Researcher: The target is an RNA polymerase sigma-70 region 2 domain-containing protein from a Gemmatimonadota bacterium.

Target sequence: MARTEGRGMPQHNRALPDRTLLEWVAGGDAAALRELEQRHGTSVYALAYGIVIDPGEADAVVAETFAYVWLSAARFVETANTSVATWLGEITRSRARAVLLSREWAGGWSPLERAADFMTS

Starting nanobody, numbered sequentially along its chain: QVQLQESGGGLVQPGGSLRLSCAASGSLSFLDSVGWYRQAPGKQREPVAISLGLGRTLYAEPVKGRFTISRDNAQNKVYLQMNSLKPEDTAVYYCWLARAGDDGDSWGQGTQVTVSS

This is the structural model for those sequences.
């Protein structure tokens, strides 16, 4: 007989700390990841959009951010001395900058063409 | 504040090689983006090679296959190996860093590379 009889079956609780959810993510618990997405998704989107200024690219950055969380949760839990929210912001900024730089590269970062447009001082 | 210091520039003949180094005064993280830009006289500063956070690398078309960026996060160093150098590679080369934890970019002071007979 389970000793948690008076509390019911264990389940993911919206009141659990972010770090506890991340420990469960590291153990392969997809529901814990969905809870982190629900808590932080809006702020992650806002940060991403502030950098890429494109809704579709910001959506992709959000998806990639939480995919990285899934893959890296164990490493973070073992080694980090920063909050989960701070870590999410770092991942988001890193992904969003990668999108922005890749777009600029595809959009005409030709050294010869750009160099021809500038005046000498 | 992170400071960046380049070294390894100089004068080299066409077809030659140089290796640029960049030392960062603070820790480099896998999530940080680092790279190299260059500026020739009378031209706009342009990207050369970027090692993006999370492992992707971008190269400008004129340097693909000739230049290789690498990073040593444990030593807080970024490198640019430049092979098969051409006169059009003559420029001041700048180390660049965008930390994942803040909004700002950091730039080095630059190192001159001159490719000439």
């Amino acid at each position: 007989m389970a000793r948690t009889e008076g509390r019911g079956m264990p389940q993911h609780n919206r009141a659990l700390p972010d770090r506890t959810l991340l420990e469960w993510v590291a153990g392969g618990d997809a529901a814990a990841l969905r809870e982190l997405e629900q808590r932080h998704g809006t702020s992650v989107y806002a940060l991403a959009y502030g950098i890429v200024i494109d809704p579709g690219e910001a959506d992709a950055v959000v998806a990639e951010t939480f995919a990285y969380v899934w893959l890296s949760a164990a490493r973070f839990v073992e080694t980090a001395n920063t909050s989960v929210a701070t870590w999410l912001g770092e991942i988001t900024r890193s992904r969003a900058r990668a999108v922005l730089l890749s777009r600029e590269w595809a959009g005409g970062w030709s050294p010869l063409e750009r160099a021809a447009d500038f005046m000498t001082s | 504040q992170v400071q960046l210091q380049e070294s390894g520039g100089g004068l080299v003949q066409p077809g030659g090689s140089l290796r640029l180094s960049c030392a960062a005064s603070g820790s480099l993280s896998f999530l940080d983006s680092v790279g190299w830009y260059r500026q020739a006289p009378g031209k706009q500063r342009e990207p050369v090679a970027i090692s993006l956070g999370l492992g992707r690398t971008l190269y400008a078309e004129p340097v693909k296959g000739r230049f290789t960026i690498s990073r040593d996060n444990a030593q807080n160093k970024v490198y640019l190996q430049m092979n098969s150098l051409k006169p059009e590679d003559t420029a001041v080369y700048y180390c660049w860093l965008a930390r994942a934890g803040d909004d700002g970019d950091s730039w080095g002071q630059g190192t001159q590379v001159t490719v000439s007979s």

Modeller: All the structures and binding effects here come from computation, not measurement.

Researcher: Would the nanobody bind more weakly or more strongly with S33H?

Modeller: Much more strongly, by prediction. In CDR1, serine has no steady contact. Histidine hydrogen-bonds to the backbone of target S94 and rests against target R97, A98 and L101, so it probably fills unused space while adding a polar anchor. The pose shifts, and the backbone of binder G53 bonds to target R95. This becomes the working design.

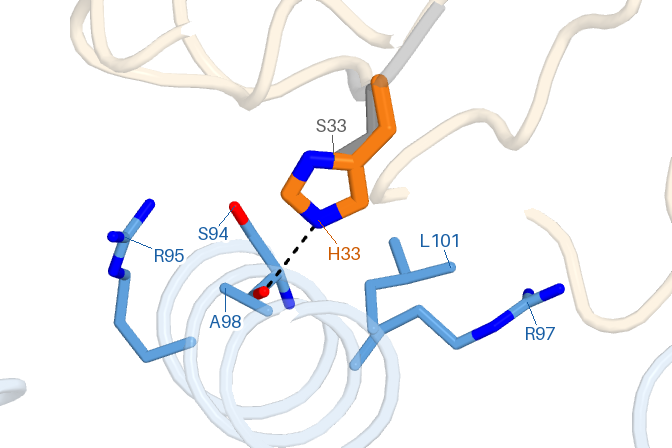
S33H near target S94, R97, A98 and L101, with the old side chain gray, the new one orange and target residues blue. Dashes in these pictures mark polar contacts in a single prediction; the text counts only contacts that most of the models share.

Researcher: With G53T in CDR2, would the binder hold on more firmly?

Modeller: No, its predicted hold is far weaker. Threonine still hydrogen-bonds to target R95, but the pose moves. Its branched side chain may fit poorly where glycine allows a close approach.

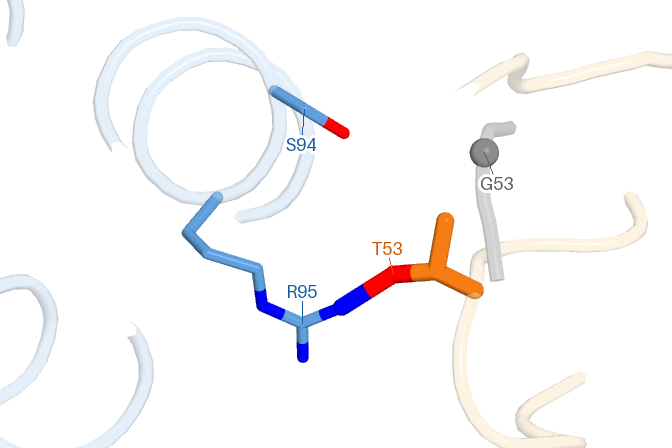
G53T with target S94 and R95.

Researcher: How would you classify F30Y/H33F/L58H: stronger, weaker or unchanged?

Modeller: Weaker, as modelled. Binder Y30 settles against target Y68 and L71, and binder H58 adds a hydrogen bond to target S102. Phenylalanine at 33 preserves the packing but cannot bond to target S94. That loss may matter, though this step doesn't isolate it.

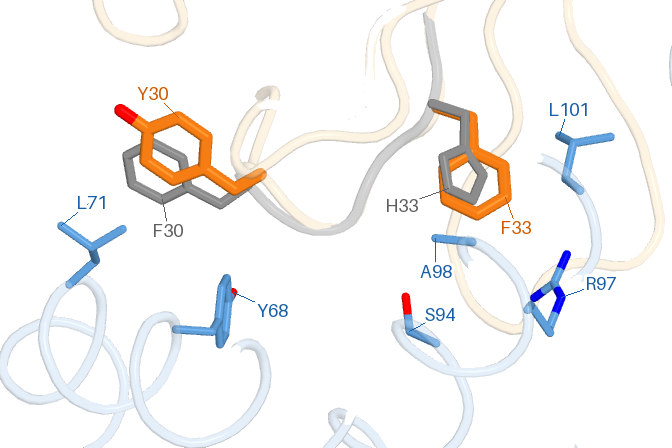
H33F and F30Y with target Y68, L71, S94 and R97.

Researcher: Does H33D/L58Y/Y59Q/A100Y improve on the working design?

Modeller: No, predicted binding falls sharply. The replaced residues touch the target along its helix from E90 to W105. The variant has no reliable pose, so contacts can't tell us which mutation is responsible.

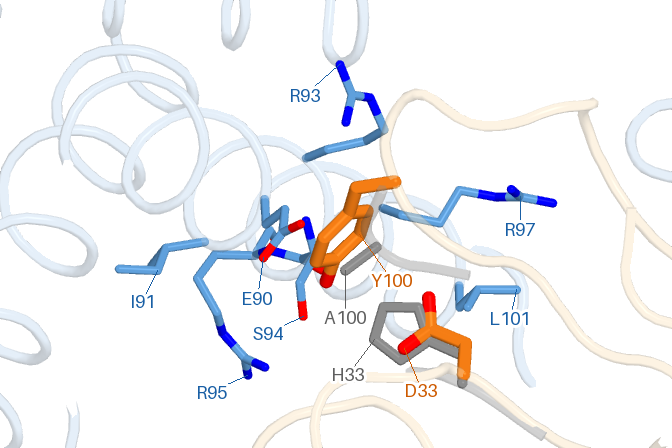
A100Y and H33D with target E90, R93, S94 and R97.

Researcher: Is it true that G53L leaves binding unaffected?

Modeller: No, binding is expected to drop steeply. Glycine's backbone bonds to target R95, whereas the leucine variant can't be placed confidently. Together with G53T, this suggests little room for a side chain.

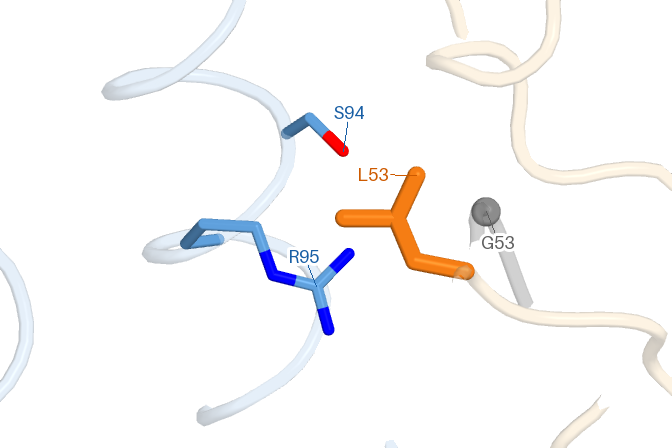
G53L with target S94 and R95.

Researcher: Would L31M/A98G/G101S weaken binding or strengthen it?

Modeller: Weaken it greatly, the prediction says. In CDR1, L31 nestles among target Y68, E90, I91 and S94. Methionine keeps the backbone bond to target S94 but packs only against I91. In CDR3, position 98 still just grazes target R97, while S101 meets target E90. The lost leucine packing is a plausible cause.

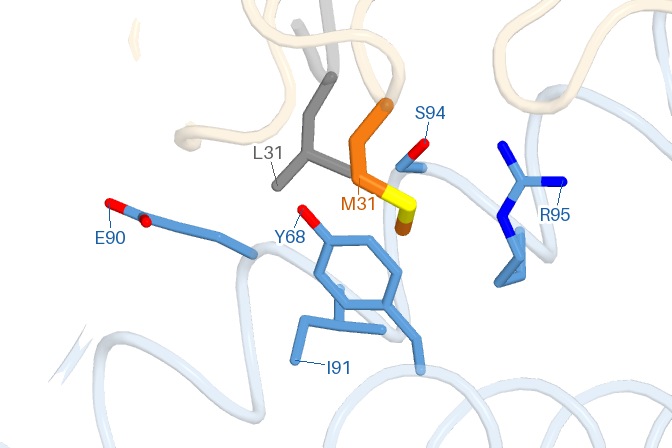
L31M with target Y68, E90, I91 and S94.

Researcher: Would choosing L31Y/L54E/L58Q give a firmer grip?

Modeller: No, a far looser one is predicted, and the pose is uncertain. Binder L31 and L54 lie against target Y68, and binder L58 against target W105. More polar replacements may cover those aromatic surfaces less well.

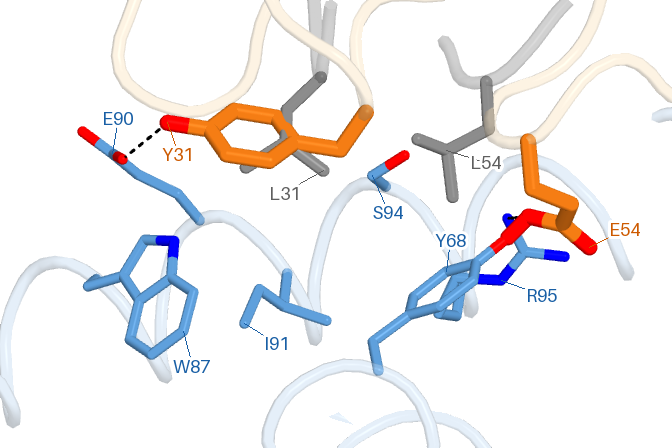
L31Y and L54E with target Y68, I91 and R95.

Researcher: Where does L52Y belong: stronger, weaker or no change?

Modeller: Much weaker, as computed. This CDR2 leucine meets target A98 and L101, a hydrophobic patch. Tyrosine may be too large or polar for it, but there is no dependable pose to check.

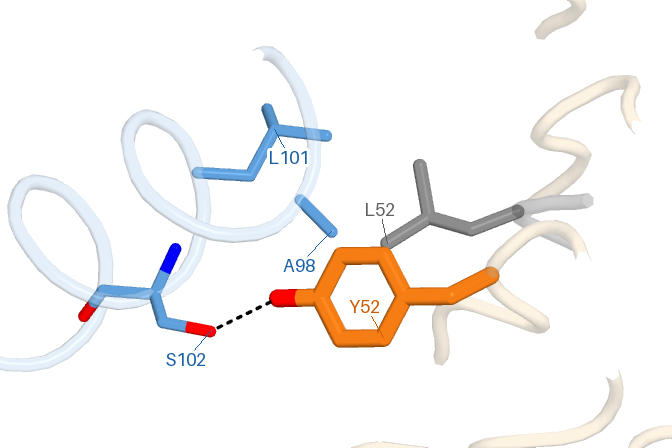
L52Y with target A98, L101 and S102.

Researcher: Does L31E/H33Y/L52N bring stronger binding?

Modeller: No, modelled binding weakens greatly, and the placement is unclear. Two leucines that cover target I91, A98 and L101 turn polar, and the histidine bonded to target S94 is replaced. Any of these could contribute.

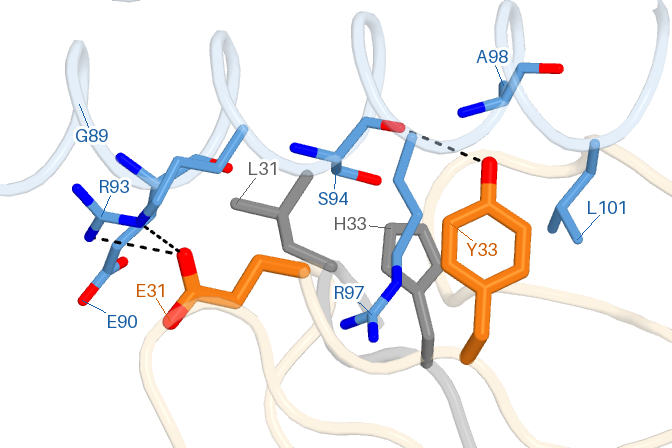
H33Y and L31E with target E90, S94, R97 and L101.

Researcher: Would binding stay the same with H33S/T57I/A98L/A100P?

Modeller: No, a large drop is predicted, without a trustworthy pose. Undoing the histidine gain probably hurts. Proline could also distort CDR3 where the backbone of A100 bonds to target R93.

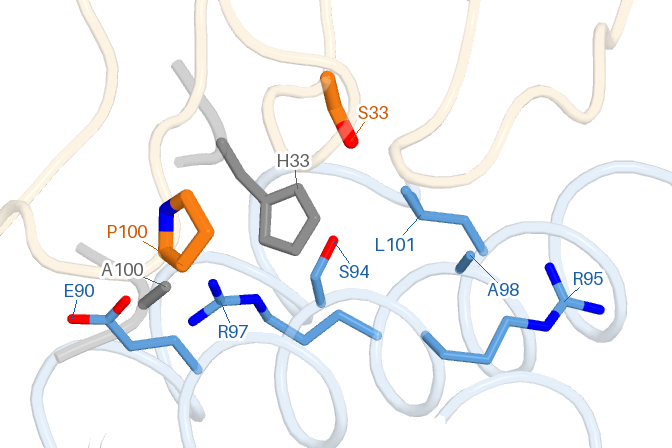
A100P and H33S with target E90, S94 and R97.

Researcher: Would A100L alone bind more weakly or more strongly?

Modeller: Far more weakly, by prediction. Like alanine, leucine touches target E90, but the backbone bond to target R93 disappears and binder L31 loses its contact with target E90. Binder R56 gains a salt bridge to target E64 while nearing the like-charged target R95. Alanine's small size seems to help seat the loop.

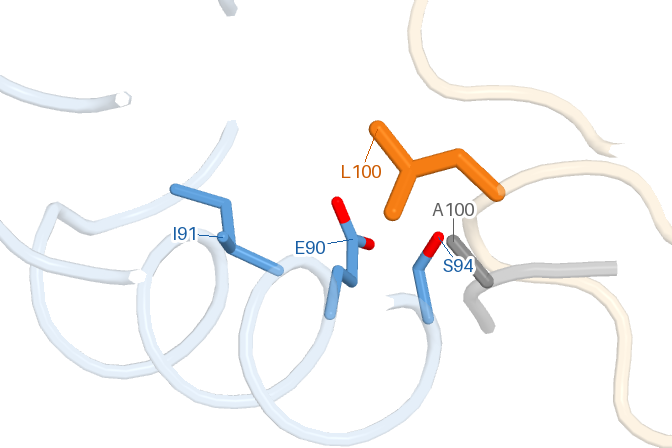
A100L with target E90, I91 and S94.

Researcher: With L28I/A98Y/G101S, would the binder hold more tightly?

Modeller: Yes, a tighter hold is predicted. Binder A98 only brushes target R97, whereas tyrosine lies against it, and aromatic rings generally suit arginine's flat, charged group. Binder S101 meets target E90 more fully than glycine does, while position 28 still has no steady contact. The ring is a plausible contributor, though it isn't tested alone. All three mutations enter the working design.

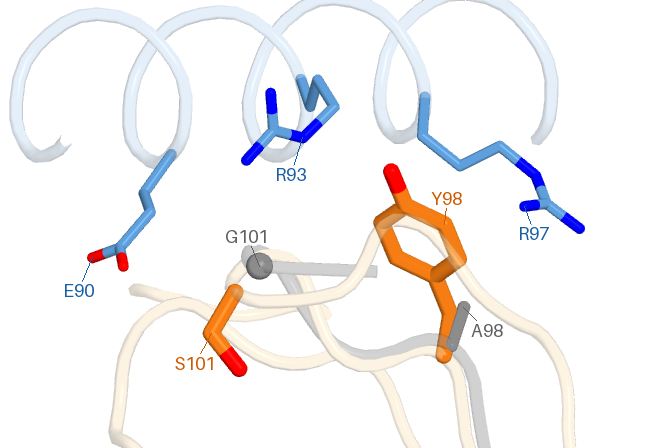
G101S and A98Y with target E90, R93 and R97.

Researcher: Is G53A/L54F/R56T/L58F stronger, weaker or unchanged?

Modeller: About unchanged in predicted binding, so the working design stays. The phenylalanines keep the leucines' contacts with target Y68, R95 and W105, while binder A53 loses the backbone bond to target R95. Gains and losses may cancel, but alanine appears tolerable in this company.

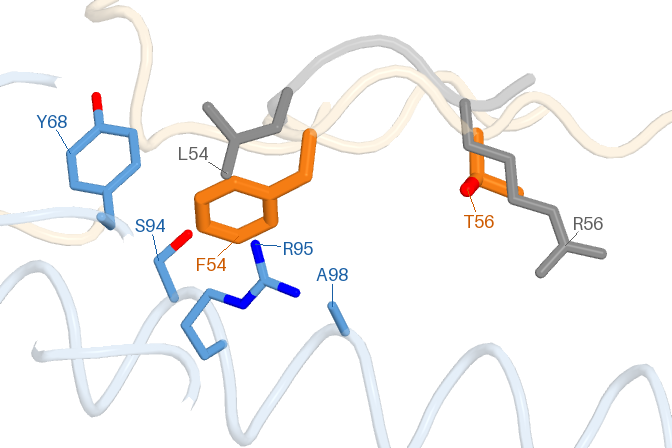
L54F and R56T with target Y68, S94 and R95.

Researcher: Does A100R/S101T/D103E strengthen binding?

Modeller: No, computed binding is far weaker, with no settled pose. The original CDR3 residues sit against target E90, R93 and S94. Arginine might crowd that site, as A100L suggests, or repel target R93.

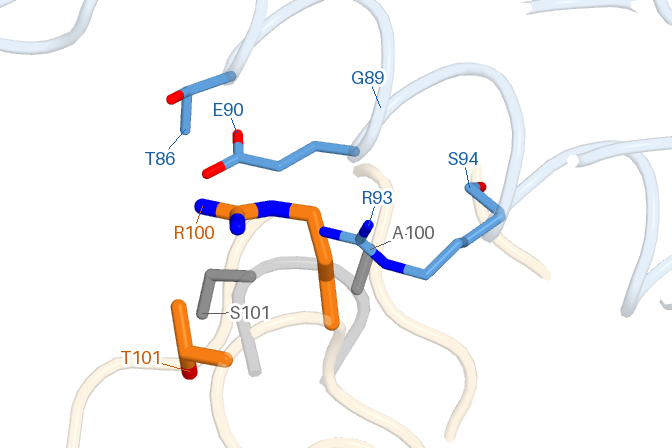
A100R and S101T with target E90, R93 and S94.

Researcher: Is binding unaffected by L31F/G55Y/T57E/L58Y?

Modeller: No, it is expected to drop. Binder F31 adds contact with target W87, Y55 reaches target R95, and Y58 hydrogen-bonds to target S102, while binder H33 slips off target A98. These mostly added contacts don't explain the decline.

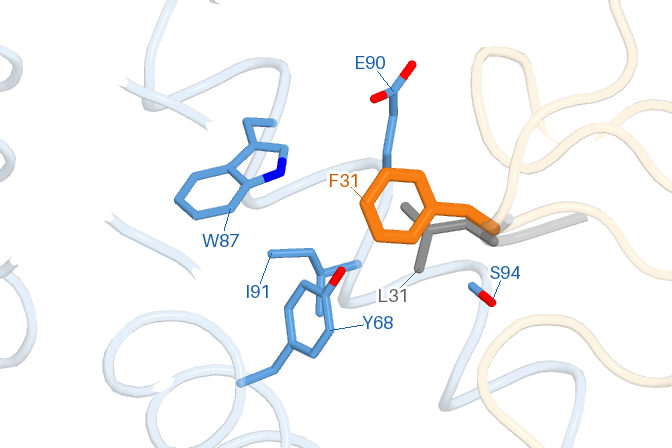
L31F with target Y68, W87, I91 and S94.

Researcher: Would F30D/Y98F/D102G/G104P be weaker than the working design, or stronger?

Modeller: Stronger, according to the prediction. Binder F98 lies against target R93 as well as R97, although position 30 gives up its contact with target Y68. Binder G102 only skims target R93, and P104 has no steady contact but might shape the loop. The credit can't be divided, and all four mutations carry forward.

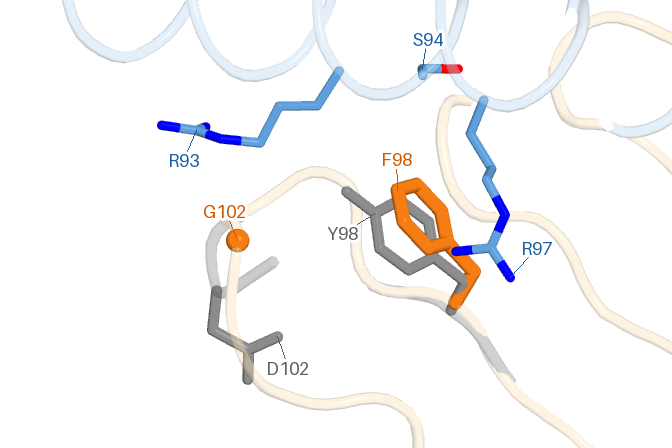
Y98F and D102G with target R93, S94 and R97.

Researcher: Would D105L give the binder a firmer hold?

Modeller: No, the modelled hold is much weaker. This CDR3 aspartate forms a salt bridge with target R97. Leucine instead touches target A115 and F118 in a shifted pose, which apparently can't make up for the lost charge pair.

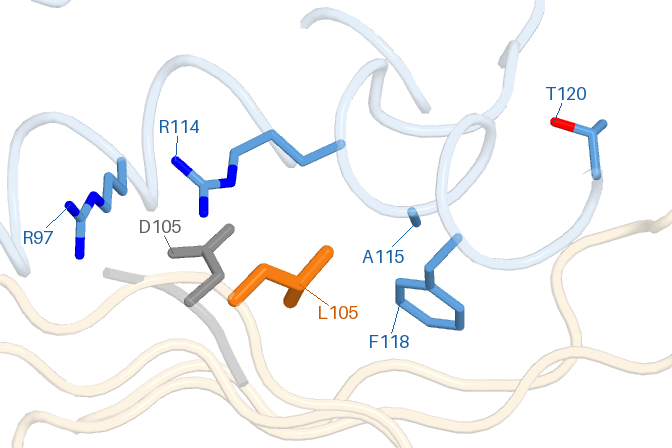
D105L with target R97, A115 and F118.

Researcher: Which design comes out best overall?

Modeller: The one carrying L28I/F30D/S33H/A98F/G101S/D102G/G104P, which has a confidently modelled interface and is predicted to bind far better than the start.

Its sequence: QVQLQESGGGLVQPGGSLRLSCAASGSISDLDHVGWYRQAPGKQREPVAISLGLGRTLYAEPVKGRFTISRDNAQNKVYLQMNSLKPEDTAVYYCWLFRASGDPDSWGQGTQVTVSS

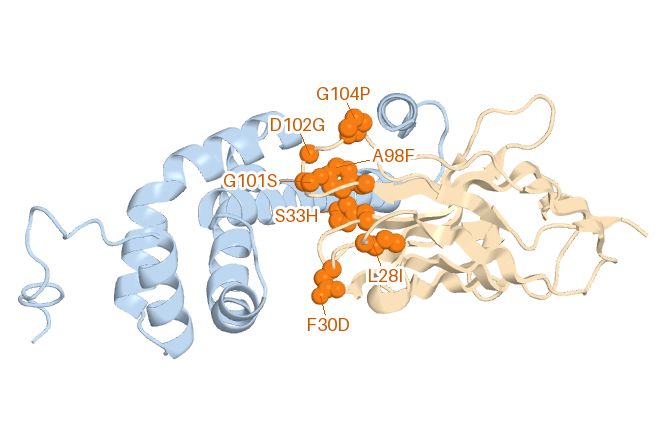
The final complex, with the target pale blue, the binder pale orange and side chains that differ from the start as orange spheres.

Researcher: What does this target want from a binder?

Modeller: The predictions favor hydrophobic packing with a few polar anchors along the target helix from E90 to W105. In CDR1, they favor histidine at 33, bonding to the backbone of target S94, and leucine at 31, against target Y68 and I91.

In CDR2, they favor leucine at 52 against target A98 and L101, and a tiny residue at 53. Positions 54 and 58 cover target Y68 and W105 with leucine, though phenylalanines appear tolerated in one combination. Binder P47, I50 and A60 also surround target W105.

In CDR3, they favor alanine at 100, aspartate at 105 to pair with target R97, and probably an aromatic ring at 98 against the target's arginines.

Single mutations argue against larger side chains at 53 or 100, tyrosine at 52, and replacing the charge at 105 with leucine. Combined steps also caution, less directly, against making the interface leucines polar or replacing binder H33.